Interviewer: What is the target?

Designer: A polyhydroxyalkanoic acid system protein from Planctomycetia, possibly just one domain of it. The site is mostly a face of beta strands, with adjoining loops and part of a helix.

Interviewer: The binder is a nanobody, numbered sequentially along its chain rather than by an antibody scheme.

The target sequence is MPGFLTAVDHSLGQAEAQARVSTFLDQVQKQYQDMVSSWSGEWEENELNFELIAMNMKVTGVLEVTEDAVLVGGKIPFAMMMFKGRMENTMREELRKLLA

The starting nanobody is EVQLQASGGGLVQAGGSLRLSCAASGSFVSIAAGAWYRQSPGKERELVAKSYGESAKYADSVKGRFTISNDAAKNTVDLQMNSLKPEDTAVYYCNAAVFFEVNGRIYKPYVWGQGTQVTVSS

Modelled complex:
Amino acid sequence: MPGFLTAVDHSLGQAEAQARVSTFLDQVQKQYQDMVSSWSGEWEENELNFELIAMNMKVTGVLEVTEDAVLVGGKIPFAMMMFKGRMENTMREELRKLLA
Amino acid sequence: EVQLQASGGGLVQAGGSLRLSCAASGSFVSIAAGAWYRQSPGKERELVAKSYGESAKYADSVKGRFTISNDAAKNTVDLQMNSLKPEDTAVYYCNAAVFFEVNGRIYKPYVWGQGTQVTVSS
């Protein structure tokens, strides 16, 4: 199953970067409530296992925050594969802003 | 069930070049971040190069001579080694964060490849 993948470096250290990512995800969930049917995410130390359902489409994946990078990747429905590039670019740009 | 295969090692004269490649094998996988380490006899394994996002870091001893690159299309992490010296002789190991899916669940282990020998003769 093809998926999506992005990685963004940072110089914040793991703890600060993880706090920013966690806050950002809460904000995105709130901002896009009308389009999101379901969100779940469980942190195990520095890794987040997540599932997002929006518009009856399911996106699942793993996000990891390290001392110098954030890695995120996952599975999207086949029907969304034509949007893979936009999703990766948007995610990369948002993470770059967040972690600057 | 996910494996990394390192290749490209060999014997080369000082001043020469080699390109190491680390490829993920198995059901579909994606390499997010990769690194190359090396180990000489009697020494501890040391980081040679690390790639994450569009950034890379290098050991001081290889800066300017080695280049690490990720190729998402080929699903590889490569190490181009130029201007090789006898002291670069070592077994080279790749390590990468690899995304893969099993039964709808996504995993991202860090996986080691088998070593590939690089020998640089003077």

Designer: Every structure and binding change here is computed, not measured. Each mutant is compared with the incumbent, the best design so far.

Interviewer: Evaluate G53S/K108L: better binder, worse binder, or equivalent?

Designer: Better, by prediction, so it becomes the incumbent. In CDR2, Ser53 hydrogen-bonds to target Thr6 and the Ala7 backbone, which glycine only grazed. In CDR3, position 108 trades salt bridges with target Glu47 and Glu64 for packing on Leu71 and Val72, keeping Val62. Leucine plausibly suits that hydrophobic patch, but either mutation could supply the gain.

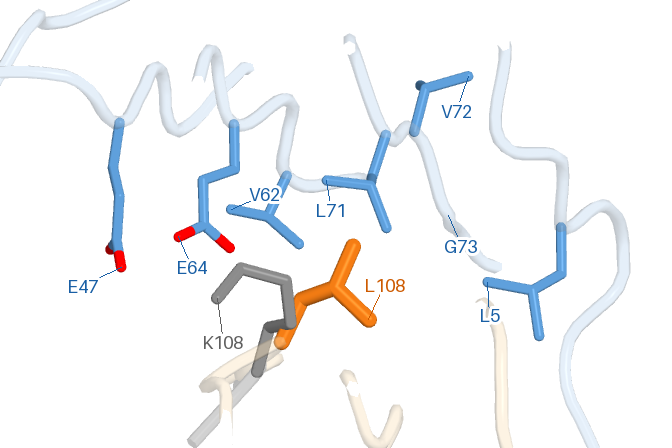
K108L, old side chain gray and new orange, with target residues including Glu47, Val62, Glu64, Leu71 and Val72 in blue. Dashes in these pictures mark polar contacts in a single prediction; the text goes by what most predictions agree on, which may be fewer bonds.

Interviewer: Claim: F99S/R105Y binds better than the incumbent. Agree or disagree?

Designer: Disagree; predicted binding is far worse. CDR3's Phe99 covers target Pro2, Leu5, Gly73 and Gly74, while serine reaches only Leu5. Glycines leave room for a ring to lie close, so losing it probably matters. Neither residue at 105 makes steady contact.

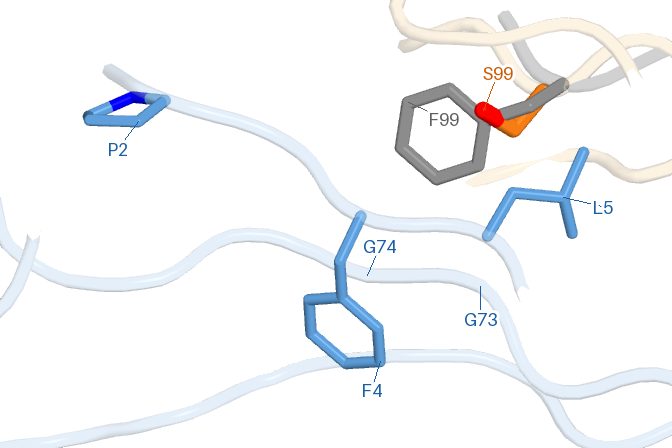
F99S with target Pro2, Leu5, Gly73 and Gly74.

Interviewer: What would you expect from Y52S/I106Y/Y107G?

Designer: Weaker binding, likely. CDR2's Ser52 hydrogen-bonds to target Asp9 but loses tyrosine's packing on Asp9 and Ala69 and its bond to Asp68. In CDR3, Tyr106 adds hydrogen bonds to target Asn49 and Thr60, while 107 stays peripheral. The additions apparently don't cover the losses.

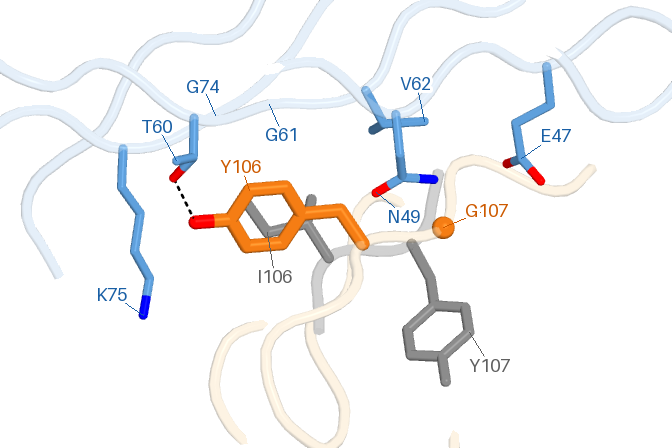
I106Y/Y107G with target Glu47, Asn49, Thr60, Val62 and Lys75.

Interviewer: Is F99L/R105I/I106A better, worse or equivalent?

Designer: Far worse in the model. Leu99 loses target Pro2, and Ala106 rests only on Gly61, where isoleucine covered Thr60, Val62, Gly74 and Lys75. Ile105 merely brushes target Asn49. Smaller side chains probably leave this face underpacked.

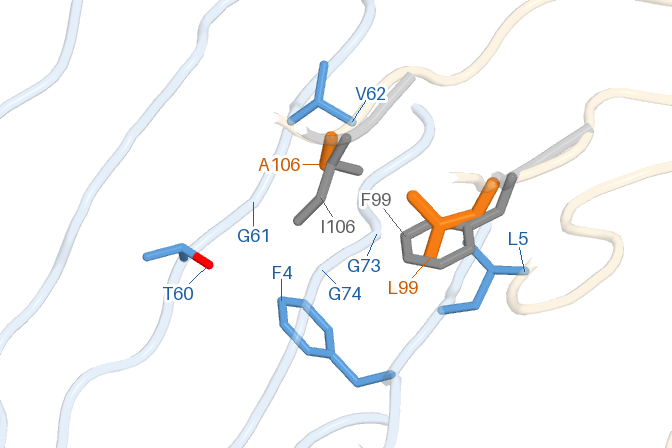
F99L/I106A with target Leu5, Thr60, Gly61, Val62 and Gly74.

Interviewer: Claim: A33E/S53H improves on the incumbent.

Designer: Disagree; it's predicted to bind far more weakly. His53 bonds to target Arg92 but abandons Thr6 and Ala7. CDR1's Glu33 puts a charge against target Leu71, which alanine hardly met. Both could be costly.

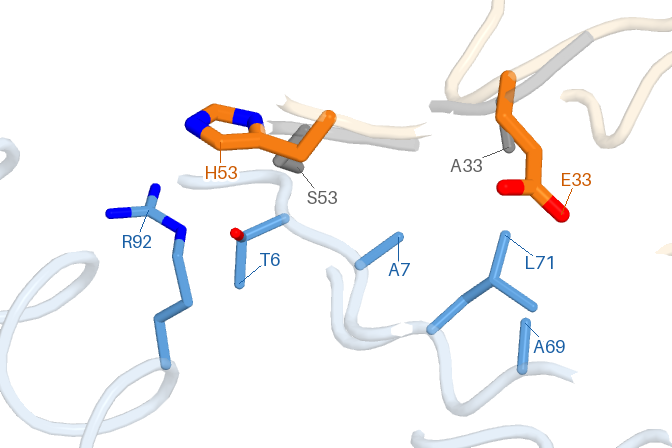
A33E/S53H with target Thr6, Ala7, Leu71 and Arg92.

Interviewer: What would you expect from Y52R/E101D?

Designer: Much weaker predicted binding. Arg52 forms salt bridges with target Asp9 and Asp68, but leaves Ala69, and Ser53 loses its backbone pairing with Ala7. CDR3's Asp101 keeps the salt bridge to target Lys75 without glutamate's packing. Matching charges apparently can't replace a close fit.

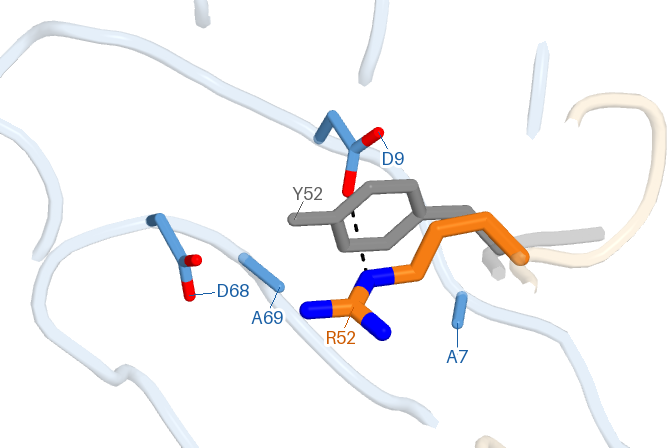
Y52R with target Ala7, Asp9, Asp68 and Ala69.

Interviewer: Evaluate K50N/S53D.

Designer: Far worse by prediction, with no reliable pose, so contacts can't explain it. In the incumbent, CDR2's Lys50 forms a salt bridge with target Asp68, which neutral asparagine cannot do. Asp53 also adds negative charge to a loop facing target aspartates.

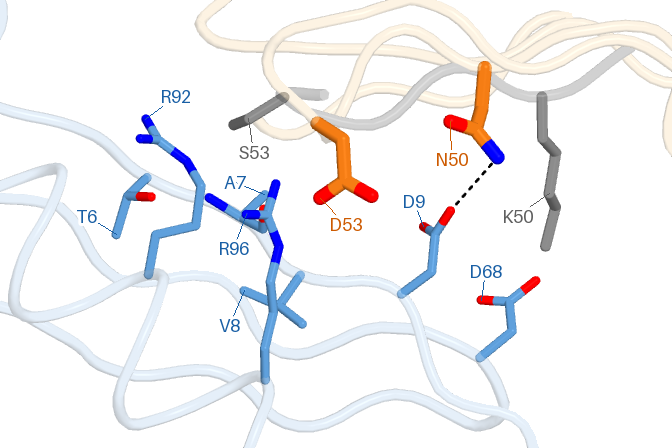
K50N/S53D with target Thr6, Ala7, Asp9 and Asp68.

Interviewer: Claim: S30F/I106L is the better binder.

Designer: Agree, as modelled, and both mutations carry forward. CDR1's Phe30 covers target Met1 as well as the Pro2 that serine touched. Leu106 exchanges target Gly74 for Gly61, keeping Thr60, Val62 and Lys75, and Phe99 gains Val62. Broader hydrophobic packing may explain it.

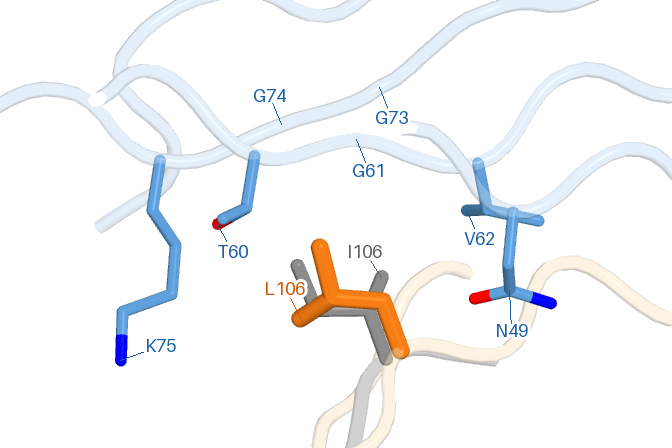
I106L with target Thr60, Gly61, Val62, Gly74 and Lys75.

Interviewer: What would you expect from A33V/S53A/L106R?

Designer: Expect far weaker binding. Val33 packs on target Leu71, and Arg106 leaves Lys75 while bonding to Asn49 and the Phe50 and Gly61 backbones. But Ala53, lacking a hydroxyl, loses the bonds to target Thr6 and Ala7. That loss, or charge in leucine's place, could be responsible.

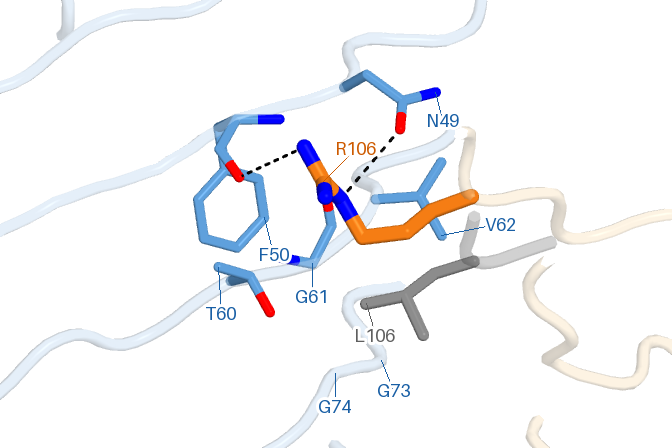
L106R with target Asn49, Phe50, Thr60, Gly61 and Val62.

Interviewer: Evaluate E54A/E101R/Y110L.

Designer: A far worse binder, the model says. CDR2's Ala54 forfeits salt bridges with the target helix's Arg92 and Arg96. Arg101 turns attraction to target Lys75 into likely repulsion. CDR3's Leu110 packs on target Thr66, whereas tyrosine lay on Leu71. Lost charge pairing is a plausible cause.

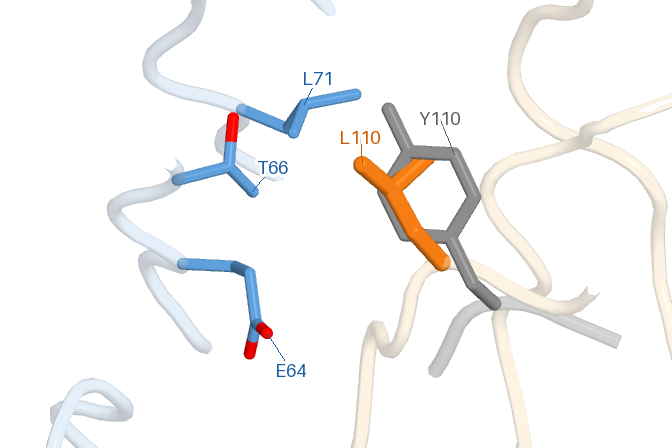
Y110L with target Glu64, Thr66 and Leu71.

Interviewer: Claim: A32Y/Y52K beats the incumbent.

Designer: Disagree; computed binding falls sharply. CDR1's Tyr32 extends from target Leu5 to Thr6 and Leu71, but Lys52 retains only Asp9, and Ser53 loses its Thr6 bond and backbone pairing with Ala7. Extra bulk at 32 or the missing ring at 52 may unseat CDR2.

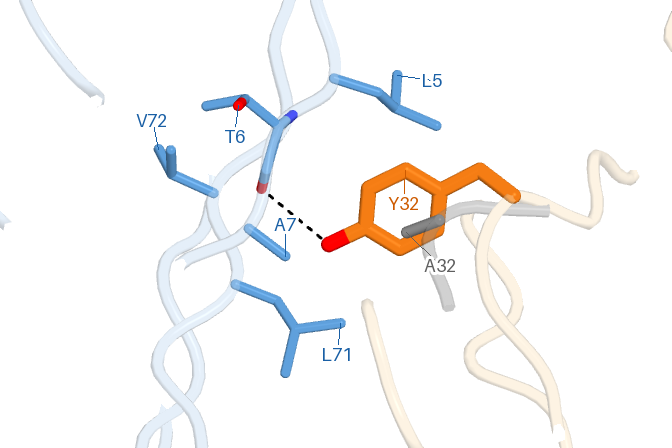
A32Y with target Leu5, Thr6, Ala7 and Leu71.

Interviewer: What would you expect from F30R/S53M?

Designer: Probably weaker binding. Arg30 leaves target Met1 and Pro2 for Leu5 and approaches the like-charged Lys84. Met53 packs along target Leu5, Thr6 and Ala7 without serine's hydrogen bonds. Each seems to bring unsuitable chemistry to its patch.

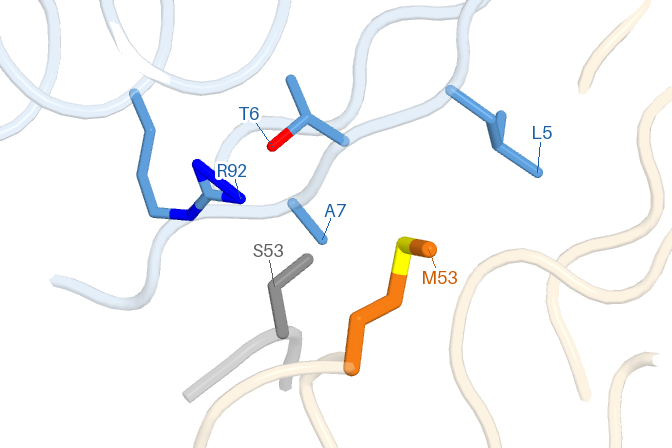
S53M with target Leu5, Thr6 and Ala7.

Interviewer: Is F28W/Y52F/E101D better, worse or equivalent?

Designer: Better in the prediction, making it the incumbent. CDR1's Trp28 packs on target Met1, Pro2 and Lys75, where phenylalanine only skimmed Met1. Phe52 keeps target Asp9 and Ala69 without the Asp68 hydrogen bond, and Asp101 still pairs with Lys75. Tryptophan's larger surface is an appealing explanation, but isn't isolated.

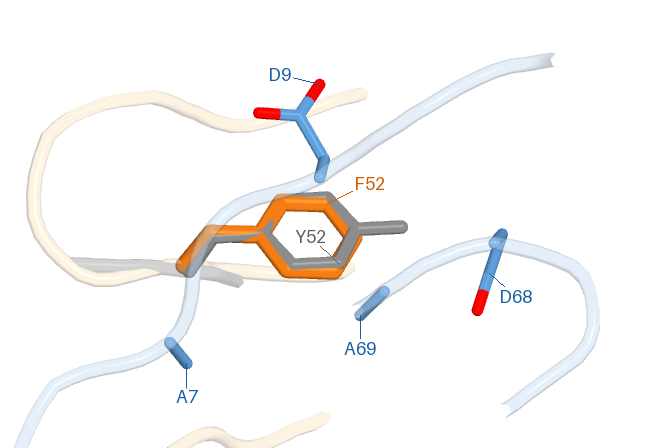
Y52F with target Ala7, Asp9, Asp68 and Ala69.

Interviewer: Claim: F52L/E54H binds better.

Designer: Disagree; it's modelled as worse. Leu52 keeps target Asp9 but swaps Ala69 for Ala7. His54 hydrogen-bonds to target Arg92, yet both salt bridges disappear. A mostly neutral ring probably suits those arginines less than a carboxylate does.

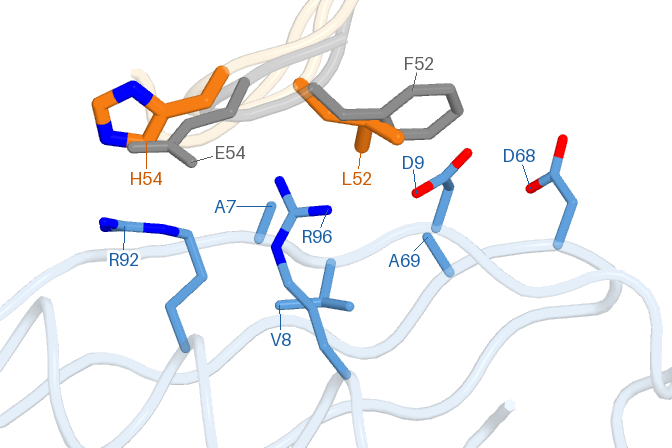
F52L/E54H with target Ala7, Asp9, Ala69, Arg92 and Arg96.

Interviewer: What would you expect from F30S/F52Y?

Designer: Weaker binding is predicted. Tyr52 regains its hydrogen bond to target Asp68, but Ser30 loses Met1, and Trp28 comes away from Met1, Pro2 and Lys75. Phe30 may help hold its neighbor in place.

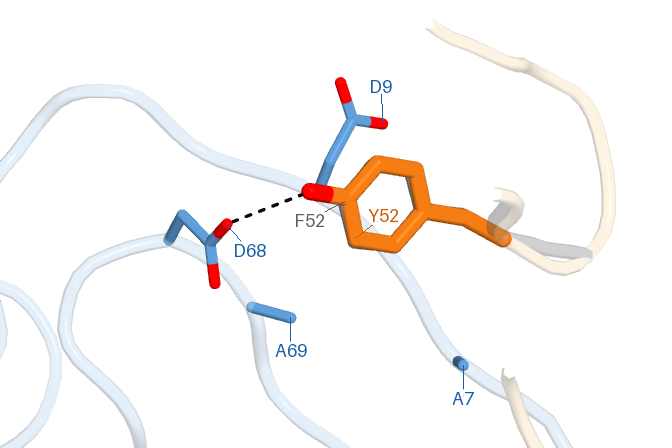
F52Y with target Ala7, Asp9, Asp68 and Ala69.

Interviewer: Evaluate F52I/D101R.

Designer: Worse, by prediction. Arg101 replaces the salt bridge to target Lys75 with like charges side by side. Ile52 keeps target Asp9 and Ala69 and adds Asp68, but Ser53 loses its Thr6 bond and backbone pairing. Repulsion and a shifted CDR2 may both contribute.

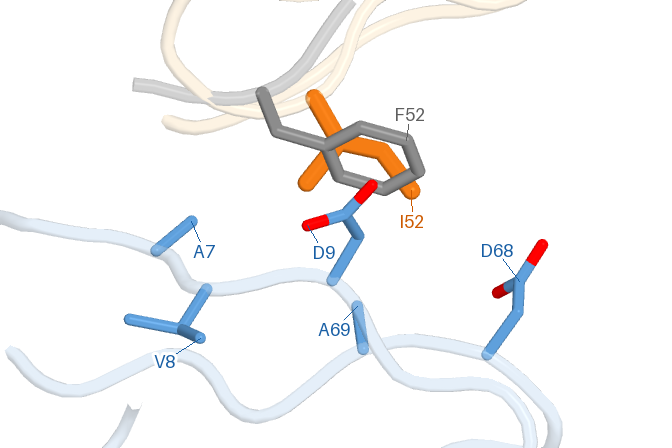
F52I with target Ala7, Asp9, Asp68 and Ala69.

Interviewer: Claim: F99I/L108H is an improvement.

Designer: Disagree; modelled binding is far worse. Ile99 loses target Pro2, Val62 and Gly74. The more polar His108 gives up target Leu71 and Val72, gaining Leu5, and Phe30 lifts off Met1 and Pro2. The hydrophobic center appears to loosen.

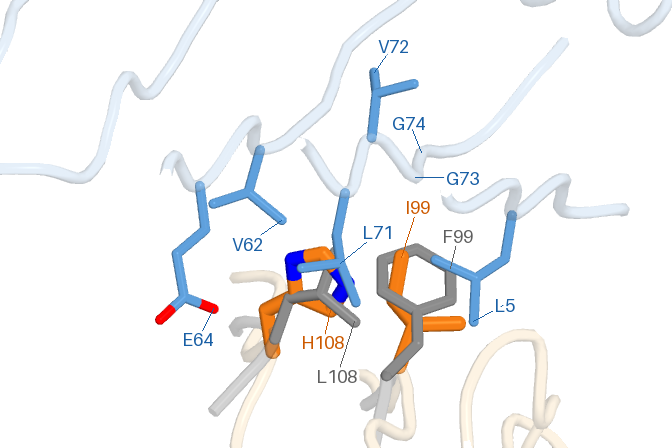
F99I/L108H with target Leu5, Val62, Leu71, Val72 and Gly74.

Interviewer: What would you expect from K50R/S55Y?

Designer: Expect weaker binding. Arg50 preserves the salt bridge with target Asp68. CDR2's Tyr55 packs on target Asp9 instead of hydrogen-bonding to it, and Trp28 loses Met1. A small hydroxyl-bearing residue may suit that aspartate better, though arginine isn't cleared.

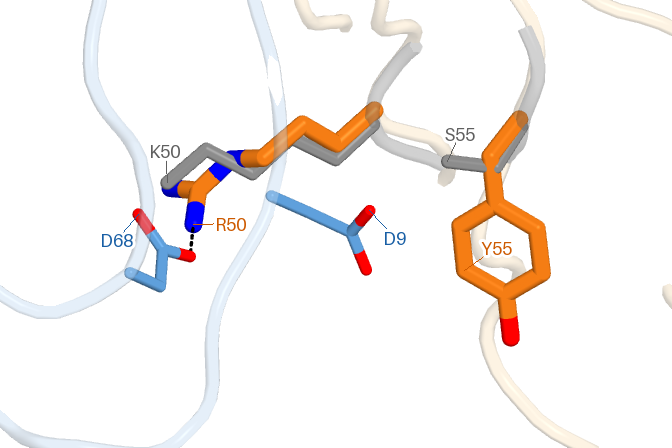
K50R/S55Y with target Asp9 and Asp68.

Interviewer: Evaluate F30V/F52Y.

Designer: A worse binder, as computed. Val30 packs on target Pro2 and Leu5 but misses Met1. Tyr52 bonds to target Asp68, and Trp28 again loses its packing. That fits a supporting role for Phe30, but both mutants showing this loss also carry F52Y.

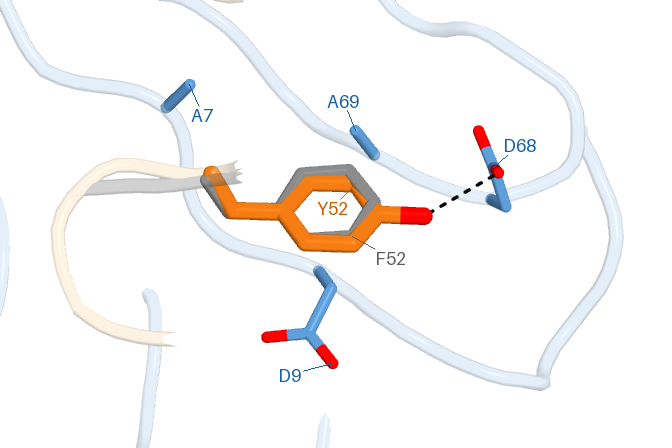
F52Y with target Ala7, Asp9, Asp68 and Ala69.

Interviewer: Which design is best overall?

Designer: The one carrying F28W/S30F/Y52F/G53S/E101D/I106L/K108L. It is predicted to bind far better than the start, with a confidently modelled interface.

Its sequence is EVQLQASGGGLVQAGGSLRLSCAASGSWVFIAAGAWYRQSPGKERELVAKSFSESAKYADSVKGRFTISNDAAKNTVDLQMNSLKPEDTAVYYCNAAVFFDVNGRLYLPYVWGQGTQVTVSS

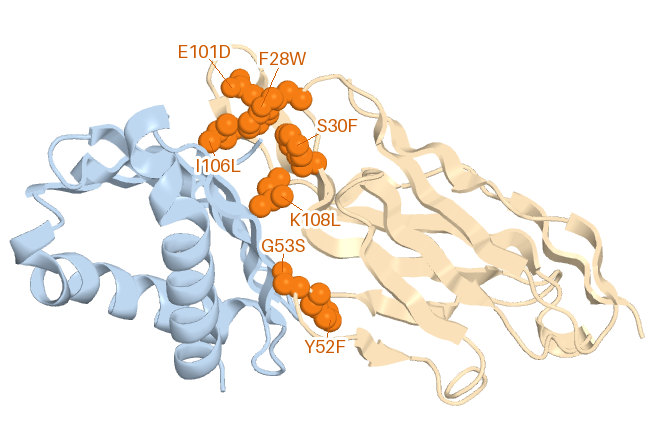
The final complex, target pale blue and binder pale orange, with side chains that differ from the start as orange spheres.

Interviewer: What does this target want from a binder?

Designer: The predictions favor a hydrophobic center with matched charges around it, though mutations always came in groups, so individual roles are inferred. The binder's Phe99, Leu106, Leu108 and Tyr110 cover the target strands around Leu5, Val62, Leu71 and Gly73. Large aromatics at 28 and 30 cover target Met1 and Pro2, and a ring at 52 lies over Asp9 and Ala69. Serines at 53 and 55 supply hydrogen bonds, the first to target Thr6 and Ala7, the second to Asp9.

Around these, they favor lysine at 50 for target Asp68, glutamate at 54 for Arg92 and Arg96, and an acid at 101 for Lys75. The binder's Arg105 also pairs with target Glu44 and Glu47 in the final model.

They argue against shrinking Phe30 or Phe99, replacing Ser53, enlarging 32 or 33, putting positive charge at 101, and trading the ring at 52 or the leucines for polar side chains, even when those offer new bonds.